Substitutions in a minibinder directed at a Thalassiosirales glutaminase

The surface covered by the binder lay toward the C-terminus of the target, a glutaminase sequence from Thalassiosirales, where helices and their connecting loops present hydrophobic side chains among acidic ones. The binder was a 93-residue miniprotein. All structures were computed, and each effect on binding was a judgement drawn from the modelled interface rather than a measurement.

Target sequence: MTSAKVLNAIAILLGCVESQDWQTFEKMTLSNPKTFRALCKAIARCEEFHGMTLLHAVVRYDPPLTIVGKMIDICPDLPSAMDCLGRTPLHVAAGLGASSGLIKLLAASWPDACTAQDEDGKTPLHFACDTSCVLFEDDSNNKSPSRAAPSHKSIRALLAVSLRPATMEDLDEMNPLEYAILSDAGMKTVKLLQQAAALTLMEPRSRSNSPVNALSVSVRAYI

Starting binder sequence: MLTRRQFRLYLLGKLFVQQLLDRWDNSDSDSDEEFEVTLSAPLYTDEFRARVRARYDRGSGDRYVEVEFPGFRLVYEDRDGRETLRYEILEAN

In silico complex, binder last:
Amino acid sequence: MTSAKVLNAIAILLGCVESQDWQTFEKMTLSNPKTFRALCKAIARCEEFHGMTLLHAVVRYDPPLTIVGKMIDICPDLPSAMDCLGRTPLHVAAGLGASSGLIKLLAASWPDACTAQDEDGKTPLHFACDTSCVLFEDDSNNKSPSRAAPSHKSIRALLAVSLRPATMEDLDEMNPLEYAILSDAGMKTVKLLQQAAALTLMEPRSRSNSPVNALSVSVRAYI
Amino acid sequence: MLTRRQFRLYLLGKLFVQQLLDRWDNSDSDSDEEFEVTLSAPLYTDEFRARVRARYDRGSGDRYVEVEFPGFRLVYEDRDGRETLRYEILEAN
């Protein structure tokens, strides 16, 4: 079976990714676009990966942006691929608090990922705001990798591409701002999410340019 | 297990406490106040009135914030560097 030979090649490449040996990864695959496209097709047909692509795997390991850019140039469908839980590579990157550059690259490649909801109704912005989210199947009995607080830079990068997720609810009827408050996000992050939510709540017909705080505390002094 | 209304009160109270703590961190003033606030958010169409008791002793570093809604109280305390945030469900009169 040609798939057994291809599965062995995939295992070697995942070993390179896990060890962050990007030079070997690039030499084995990205230097020959035909080989890389064939691997992407083979992975897509392989039920053992549960819809995960090589891009889902790569974003776990702090990849160079040049490597990710080359992968997308060769296989432009990678940013839109969903695993068996409905998660795109952008969901994974957001949940890990990935760099602004990686977030922007993935989101610009397929902006609809910003509003894509996984099986729990969560967008990438939910993942970025919910530090307790389980990101990988092998972590199902544990919390996601521990993050002290949501990453302000990751959240800002996501919102720069799409504001719509700021008011979207997951299946627990929670929006990203509510998760950010629970996860002890810094006040700059809370204010950013408040502003984003306010902008999405304004009806298009109003066309108001006035900024509005979406979740604010009003104080009236009563003595 | 909190009701949905109680959970919304918890989130609004927690946000208020965070905002007050941030103001205290950017101020040189002690505080020992009791006052009423109206807490609201565009995502929650209702307004929620609360009585606040807030104390900050800069000498000891101790901080106390109580946010009391009808039927629900949120209490933040930082004493000797130990921070706690707890809630109490109150009987309605």
């Amino acid at each position: 079976m040609t798939s057994a030979k291809v599965l062995n090649a995939i295992a070697i490449l995942l070993g390179c990714v896990e060890s962050q040996d990007w030079q070997t990864f690039e030499k084995m695959t990205l230097s020959n676009p035909k080989t890389f496209r064939a691997l992407c097709k083979a992975i897509a047909r392989c039920e053992e990966f549960h819809g995960m692509t090589l891009l889902h795997a790569v974003v776990r390991y702090d990849p160079p942006l040049t490597i990710v850019g080359k992968m997308i140039d060769i296989c432009p469908d990678l940013p839109s691929a969903m695993d068996c839980l409905g998660r795109t590579p952008l969901h994974v990157a957001a949940g890990l608090g990935a760099s602004s550059g990686l977030i922007k690259l993935l989101a610009a490649s397929w902006p609809d990922a910003c509003t894509a909801q996984d099986e729990d109704g969560k967008t990438p912005l939910h993942f970025a705001c919910d530090t307790s989210c389980v990101l990988f199947e092998d972590d199902s009995n544990n919390k996601s990798p521990s993050r002290a607080a949501p990453s302000h830079k990751s959240i800002r990068a996501l919102l720069a591409v799409s504001l719509r997720p700021a008011t979207m609810e997951d299946l627990d009827e929670m929006n990203p701002l509510e998760y950010a408050i629970l996860s002890d996000a810094g006040m700059k992050t809370v204010k950013l999410l408040q502003q984003a939510a306010a902008l999405t709540l304004m009806e298009p017909r109003s066309r108001s340019n006035s900024p509005v705080n979406a979740l604010s505390v009003s104080v009236r002094a009563y003595i | 297990m909190l009701t949905r209304r109680q959970f919304r009160l918890y989130l609004l109270g927690k946000l208020f406490v965070q905002q007050l703590l941030d103001r205290w961190d950017n101020s040189d003033s002690d505080s020992d106040e009791e006052f009423e606030v109206t807490l609201s958010a565009p995502l929650y169409t209702d307004e929620f009135r609360a009585r606040v008791r807030a104390r900050y002793d800069r000498g000891s570093g101790d901080r106390y914030v109580e946010v009391e809604f009808p039927g629900f109280r949120l209490v933040y305390e930082d004493r000797d560097g130990r921070e706690t945030l707890r809630y109490e469900i109150l009987e309605a009169n």

In the starting model, the binder's first helix lay across this surface. Binder R4 met target E173, F7 rested on target M174 and L182, and L11 on target E178, I181 and L182. Binder K14 formed a salt bridge with target D184, while L15 and Q19 covered target M187. Outside the helix, binder Y44 hydrogen-bonded to target E178, and the first strand touched target V217, V219 and Y222. Each mutant below was made from, and compared with, the best binder up to that point, termed the parent.

1. When introduced into this binder, Q18→E was predicted to impair binding to the target. In the parent, Q18 of the first helix lightly brushed target I181, D184 and M187, whereas the mutant could not be placed reliably on the target. A carboxylate may be poorly suited to a site bounded by an aspartate and hydrophobic side chains. The starting design remained the parent.

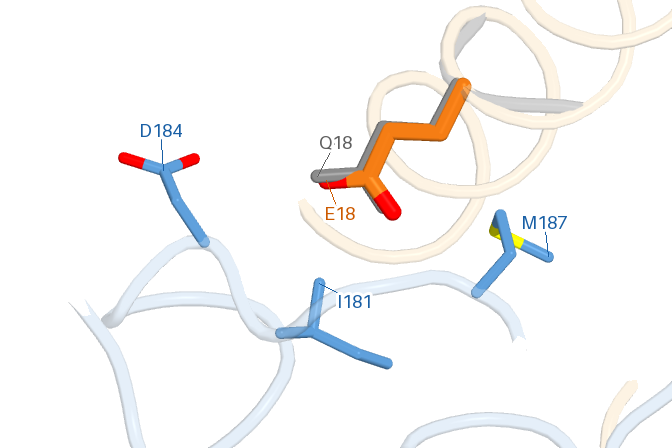
Binder Q18→E, overlaid on the parent's pose beside target I181, D184 and M187, with the old side chain gray, the new one orange and target residues blue. Dashes in these pictures mark polar contacts in a single prediction; a bond that most other predictions lack is treated as absent in the text.

2. Mutant L12→E showed enhanced predicted binding. Neither the leucine nor the glutamate at this first-helix position made a persistent contact with the target. The binder shifted on the surface, but the contacts did not explain the gain. This mutant became the parent.

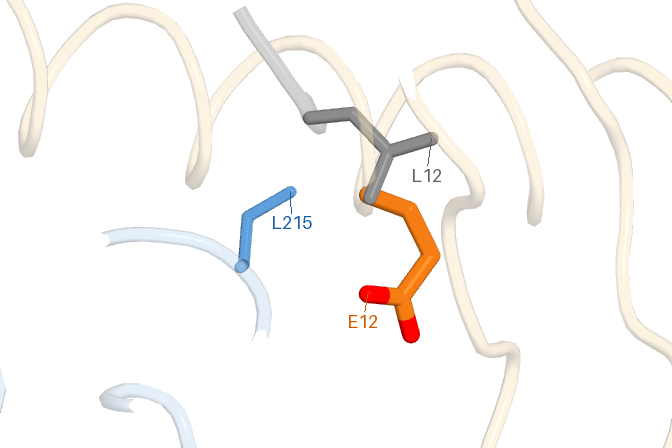
Binder L12→E, shown with target L215.

3. The E33→D, E36→W, S40→A variant's engagement with the target was predicted to remain about steady. Binder positions 33 and 36 lie in the first strand and position 40 in the following loop. None held a lasting target contact before or after substitution, as E36 no longer rested on target Y222 in this parent. Although the pose moved, even the large tryptophan found no stable partner. The parent was retained.

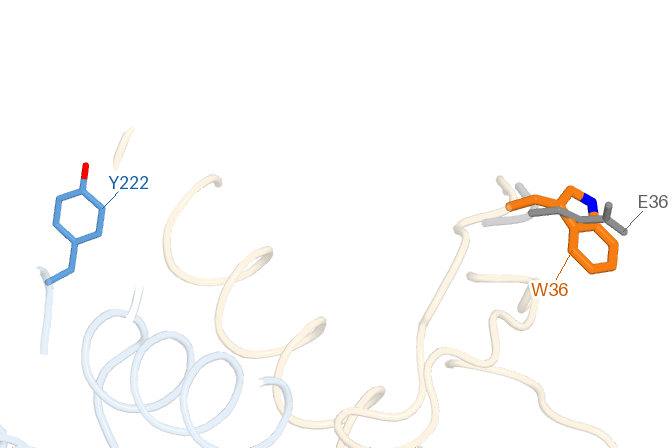
Binder E36→W, shown with target Y222.

4. When introduced together, Y10→F, L21→R and A41→M improved predicted binding. Binder positions 10 and 21, in the first helix, had no stable target contact in either design. In the loop, A41 had also been out of contact, but in the shifted pose M41 just reached target L177, I181 and Q194. The longer, flexible side chain may have begun to cover this largely hydrophobic patch, although its effect was not isolated here. All three substitutions were carried forward.

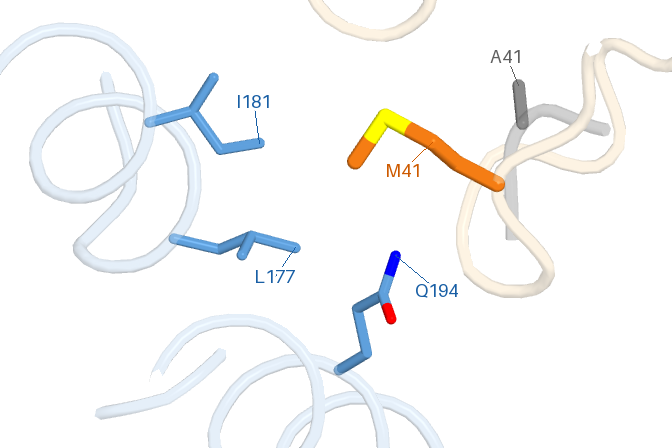
Binder A41→M, shown with target L177, I181 and Q194.

5. In mutant R4→S, Y44→L, predicted binding was greatly diminished. Both parent residues had engaged target E178: R4, near the start of the first helix, by a salt bridge, and Y44, in the loop, by packing against it. The mutant had no dependable binding pose. Serine cannot supply the charge of arginine, and leucine lacks the ring and hydroxyl of tyrosine, so either loss could have contributed. Neither substitution was kept.

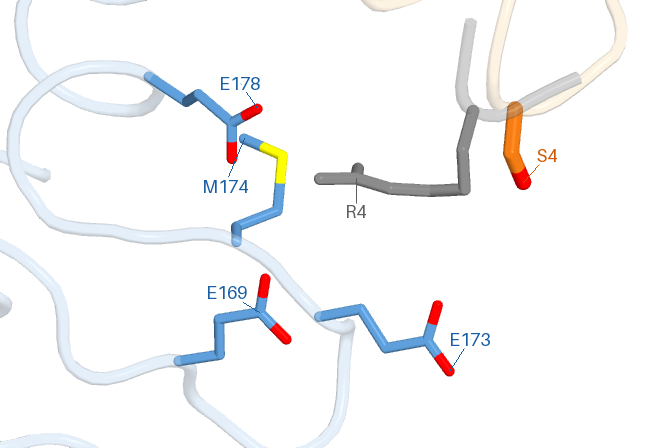
Binder R4→S, shown with target E169, E173, M174 and E178.

6. The R4→F variant's engagement with the target was predicted to fade sharply. This substitution removed the arginine that paired with target E178 while leaving binder Y44 intact, and the binder's placement again became uncertain. Phenylalanine is large but uncharged, which suggested that bulk alone could not satisfy this acidic part of the target. The parent was unchanged.

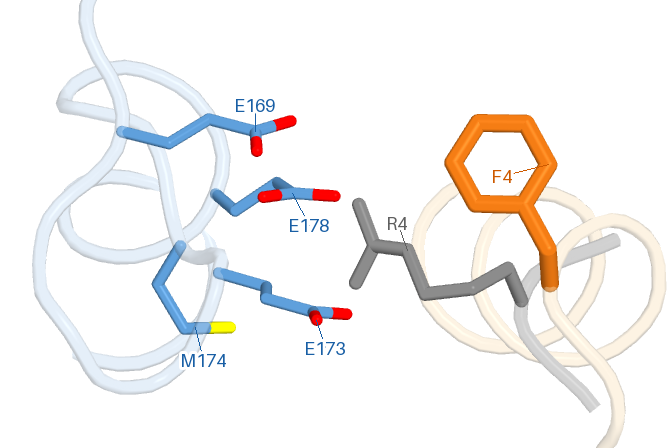
Binder R4→F, overlaid on the parent's pose beside target E169, E173, M174 and E178.

7. When introduced into the same parent, R4→H severely impaired predicted binding. No well-defined pose replaced the one in which R4 had bridged to target E178. Histidine is polar, but shorter than arginine and mostly neutral at physiological pH. Taken with the serine and phenylalanine mutants, this pointed to a need for a long, positively charged side chain at binder position 4. R4 was retained.

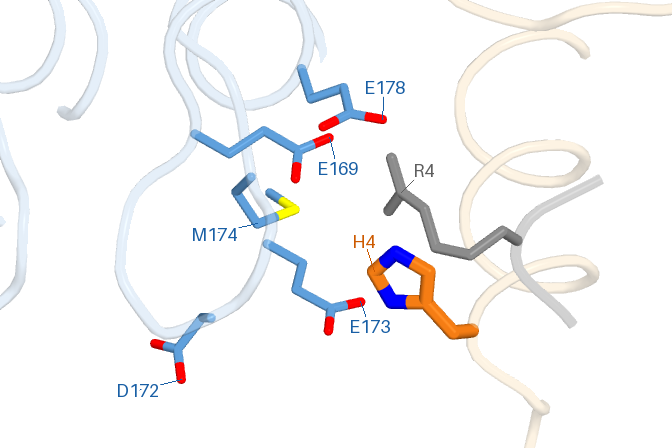
Binder R4→H, shown with target E169, D172, E173, M174 and E178.

8. Mutant L43→T showed enhanced computed binding. Loop residue L43 had packed against target L177 and A197, whereas T43 made glancing contact with target T167, N175, A197 and L201. As the binder repositioned, its R4 exchanged target E178 for E173 as a salt-bridge partner, its L15 gained packing against target M187, and its P42 against target Q194. The smaller, more polar threonine may have let the loop and helix settle more favorably. The mutant became the parent.

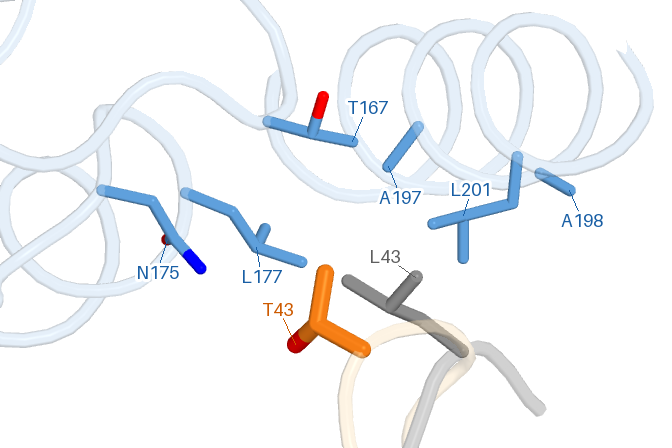
Binder L43→T, shown with target T167, N175, L177, A197, A198 and L201.

9. The L39→R, T43→D variant's engagement with the target was predicted to weaken greatly. Binder position 39, in the first strand, made no lasting contact in either design, and D43 lost the light contacts of T43. In the altered pose, binder M41 left target L177 and I181, and R4 returned from target E173 to E178. A charge beside target A197 and L201 may have displaced the loop, but an effect of R39 could not be excluded. Both substitutions were discarded.

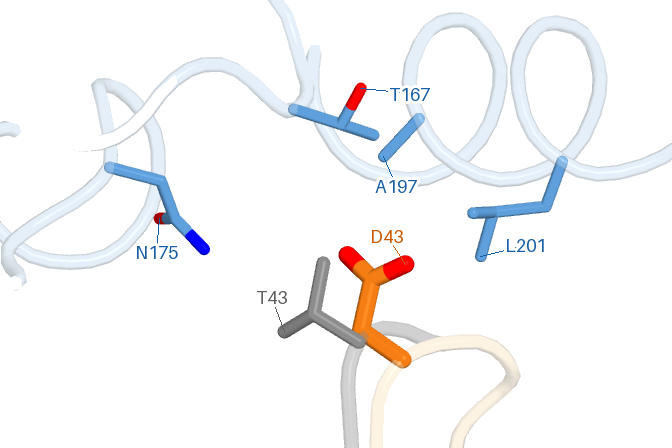
Binder T43→D, shown with target T167, N175, A197 and L201.

10. When introduced together, K14→E, L15→M and P42→R strongly impaired predicted binding. In the parent's helix, K14 had lain against target I181 and L182 and paired with D184, while L15 had covered target I181, M187 and V190. In the loop, P42 had rested on target Q194, A197 and A198. The mutant could not be positioned with confidence. Charge reversal opposite target D184 was a plausible cause, although the simultaneous changes prevented attribution. The parent was kept.

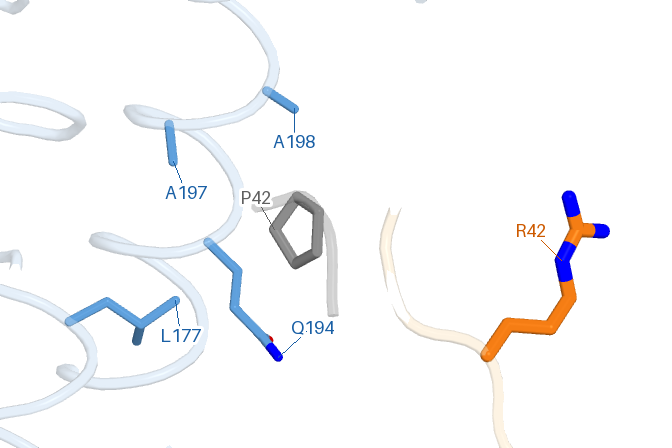
Binder P42→R, overlaid on the parent's pose beside target L177, Q194, A197 and A198.

11. In mutant P42→S, modelled binding was diminished. Serine kept the contact with target Q194 but not those with A197 and A198. The pose shifted, binder M41 lost its packing against target L177 and I181, and Y44 lost its hydrogen bond to target E178. A new salt bridge from binder R8 to target E169 did not make up the difference. Proline probably both supplied a nonpolar surface and held the neighboring loop residues in place. P42 was retained.

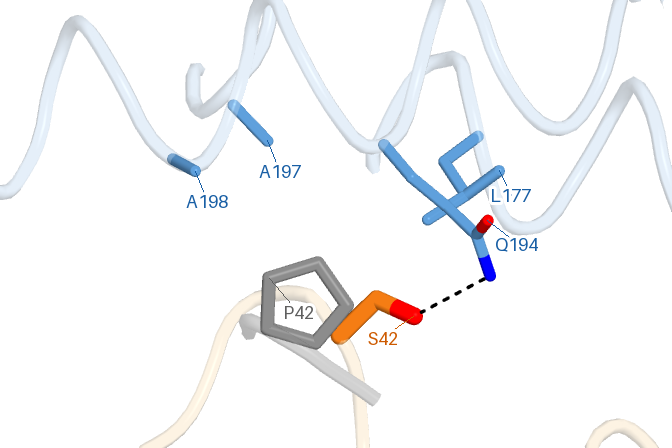
Binder P42→S, shown with target L177, Q194, A197 and A198.

12. The F7→K, F10→Y variant's engagement with the target was predicted to intensify. In the first helix, F7 had packed against target M174 and L182, whereas K7 only grazed target D172. The restored Y10 lightly touched target L182, where F10 had made no stable contact. The binder moved, and its R4 gained a salt bridge with target E169. Added positive charge near this acidic loop may have outweighed the lost aromatic packing, but neither substitution was tested alone. Both were carried forward.

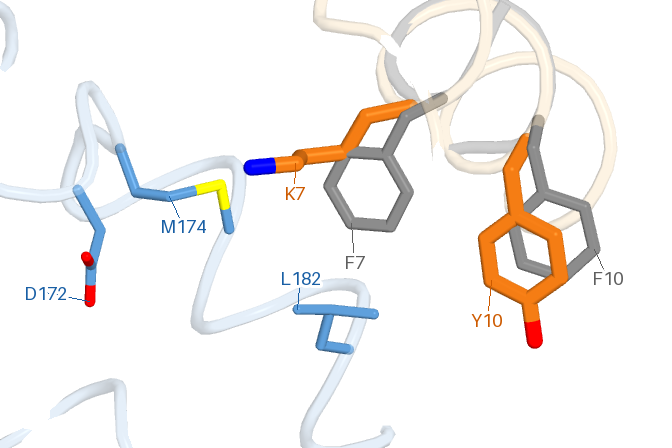
Binder F7→K and F10→Y, with the parent overlaid on the mutant's pose beside target D172, M174 and L182.

13. When introduced into this parent, F16→Q and Q18→L improved predicted binding. Helix position 16 had no persistent target contact with either side chain. Binder Q18 had hydrogen-bonded to the backbone of target A185 and touched M187; L18 gave up that bond and packed against both I181 and M187. Elsewhere, binder K14 gained hydrogen bonds to the backbone of target I181 and L182, and R21 formed a salt bridge with target D184, while L15 lost contact with target V190. A nonpolar preference at position 18 would fit both this result and that of Q18→E, although Q16 may also have contributed. This mutant became the parent.

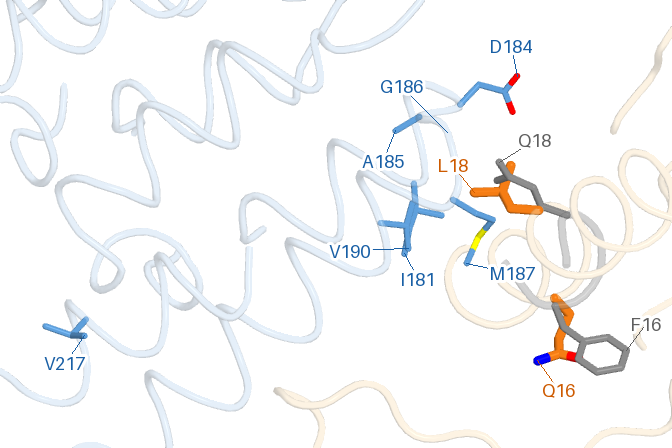
Binder Q18→L and F16→Q, shown with target residues including I181, D184, A185, M187 and V190.

14. In mutant L18→F, R21→G, predicted binding was greatly diminished. The parent's L18 had fitted against target I181 and M187, and its R21 had paired with target D184; the mutant yielded no reliable pose. Phenylalanine may have been too bulky for the site, while glycine removed a charge and tends to destabilize helices. These possibilities could not be separated, and neither substitution was kept.

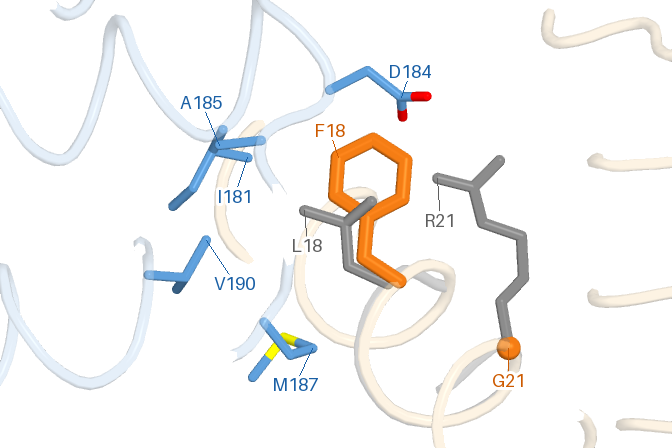
Binder L18→F and R21→G, overlaid on the parent's pose beside target I181, D184, A185, M187 and V190.

15. The R4→Y, D22→L variant's engagement with the target was predicted to fall steeply. At opposite ends of the binder's first helix, R4 had packed against and formed a salt bridge with target E173, and D22 had touched target M187. The mutant's position on the target was uncertain. Loss of the arginine was the likelier cause, given the earlier position 4 mutants, so little could be concluded about L22. The parent was unchanged.

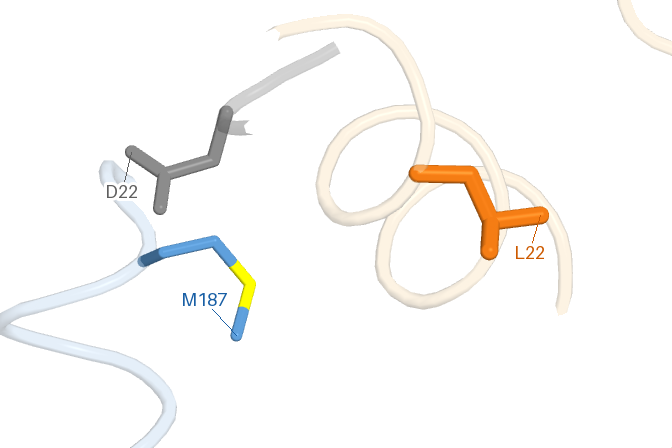
Binder D22→L, overlaid on the parent's pose beside target M187.

16. When introduced alone, M41→S impaired predicted binding. Loop residue M41 had lain against target L177 and I181, whereas S41 only skimmed target L215 in a shifted pose. Binder R4 also lost its packing against target E173, K14 its hydrogen bond to the backbone of target I181, and P42 its contact with target Q194. The result suggested that a long hydrophobic side chain here helped seat both the loop and the helix. M41 was retained.

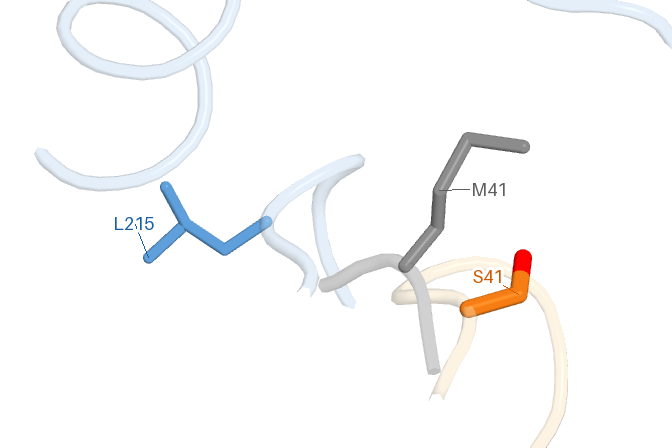
Binder M41→S, with the parent overlaid on the mutant's pose beside target L215.

17. Mutant K14→L, Q19→E showed greatly diminished computed binding. In the parent's helix, K14 had combined packing against target I181, hydrogen bonds to the backbone of I181 and L182, and a salt bridge with D184. Binder Q19 had rested on target M187. No trustworthy pose emerged for the mutant. Leucine cannot make lysine's polar interactions, and glutamate added negative charge facing an already acidic target; either or both may have been responsible. The parent was kept.

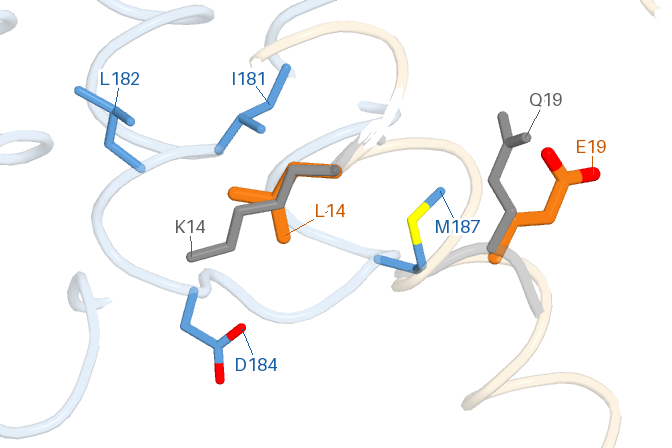
Binder K14→L and Q19→E, overlaid on the parent's pose beside target I181, L182, D184 and M187.

The best design overall was mutant 13, which differed from the start by F7→K, L12→E, F16→Q, Q18→L, L21→R, A41→M and L43→T. Its predicted binding was far better than that of the starting design, and its interface was modelled with confidence.

Final binder sequence: MLTRRQKRLYLEGKLQVLQLRDRWDNSDSDSDEEFEVTLSMPTYTDEFRARVRARYDRGSGDRYVEVEFPGFRLVYEDRDGRETLRYEILEAN

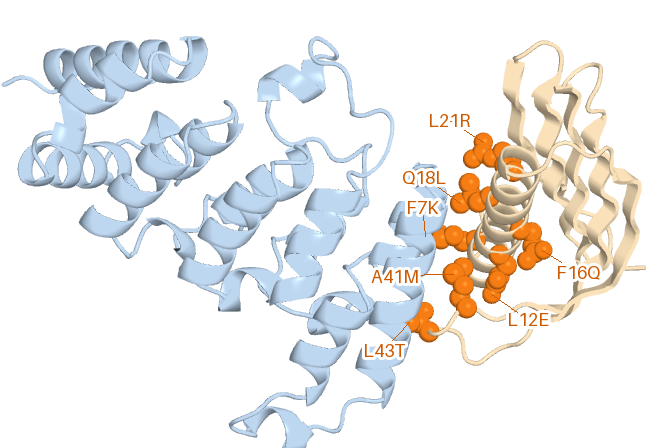
The whole final complex, with the target pale blue, the binder pale orange and side chains that differ from the start as orange spheres.

The predictions favored a binder helix that paired positive charges with the target's acidic loops and laid nonpolar side chains on the patch between them. Arginine was preferred at binder position 4, opposite target E173, while K14 and R21 both paired with target D184, with K14 also bonding to the target backbone. Binder Y10, L11, L15 and L18 together covered target I181, L182 and M187, and Q19 and D22 bordered the last of these. The evidence for K14, L18 and R21 came from combined substitutions and was less direct than that for R4.

In the binder loop, the predictions favored a long hydrophobic residue at 41 against target L177 and I181, proline at 42 against target Q194, and a small, neutral polar residue at 43, where threonine ultimately hydrogen-bonded to target N175. Binder Y44 hydrogen-bonded to target E178 but was never varied alone. The predictions argued against replacing R4 with uncharged residues, placing glutamate at 18, or reducing 41 or 42 to serine. Less directly, they disfavored removing the positive charge at 14 or 21, enlarging L18 to phenylalanine, and introducing acidic residues at 19 or 43.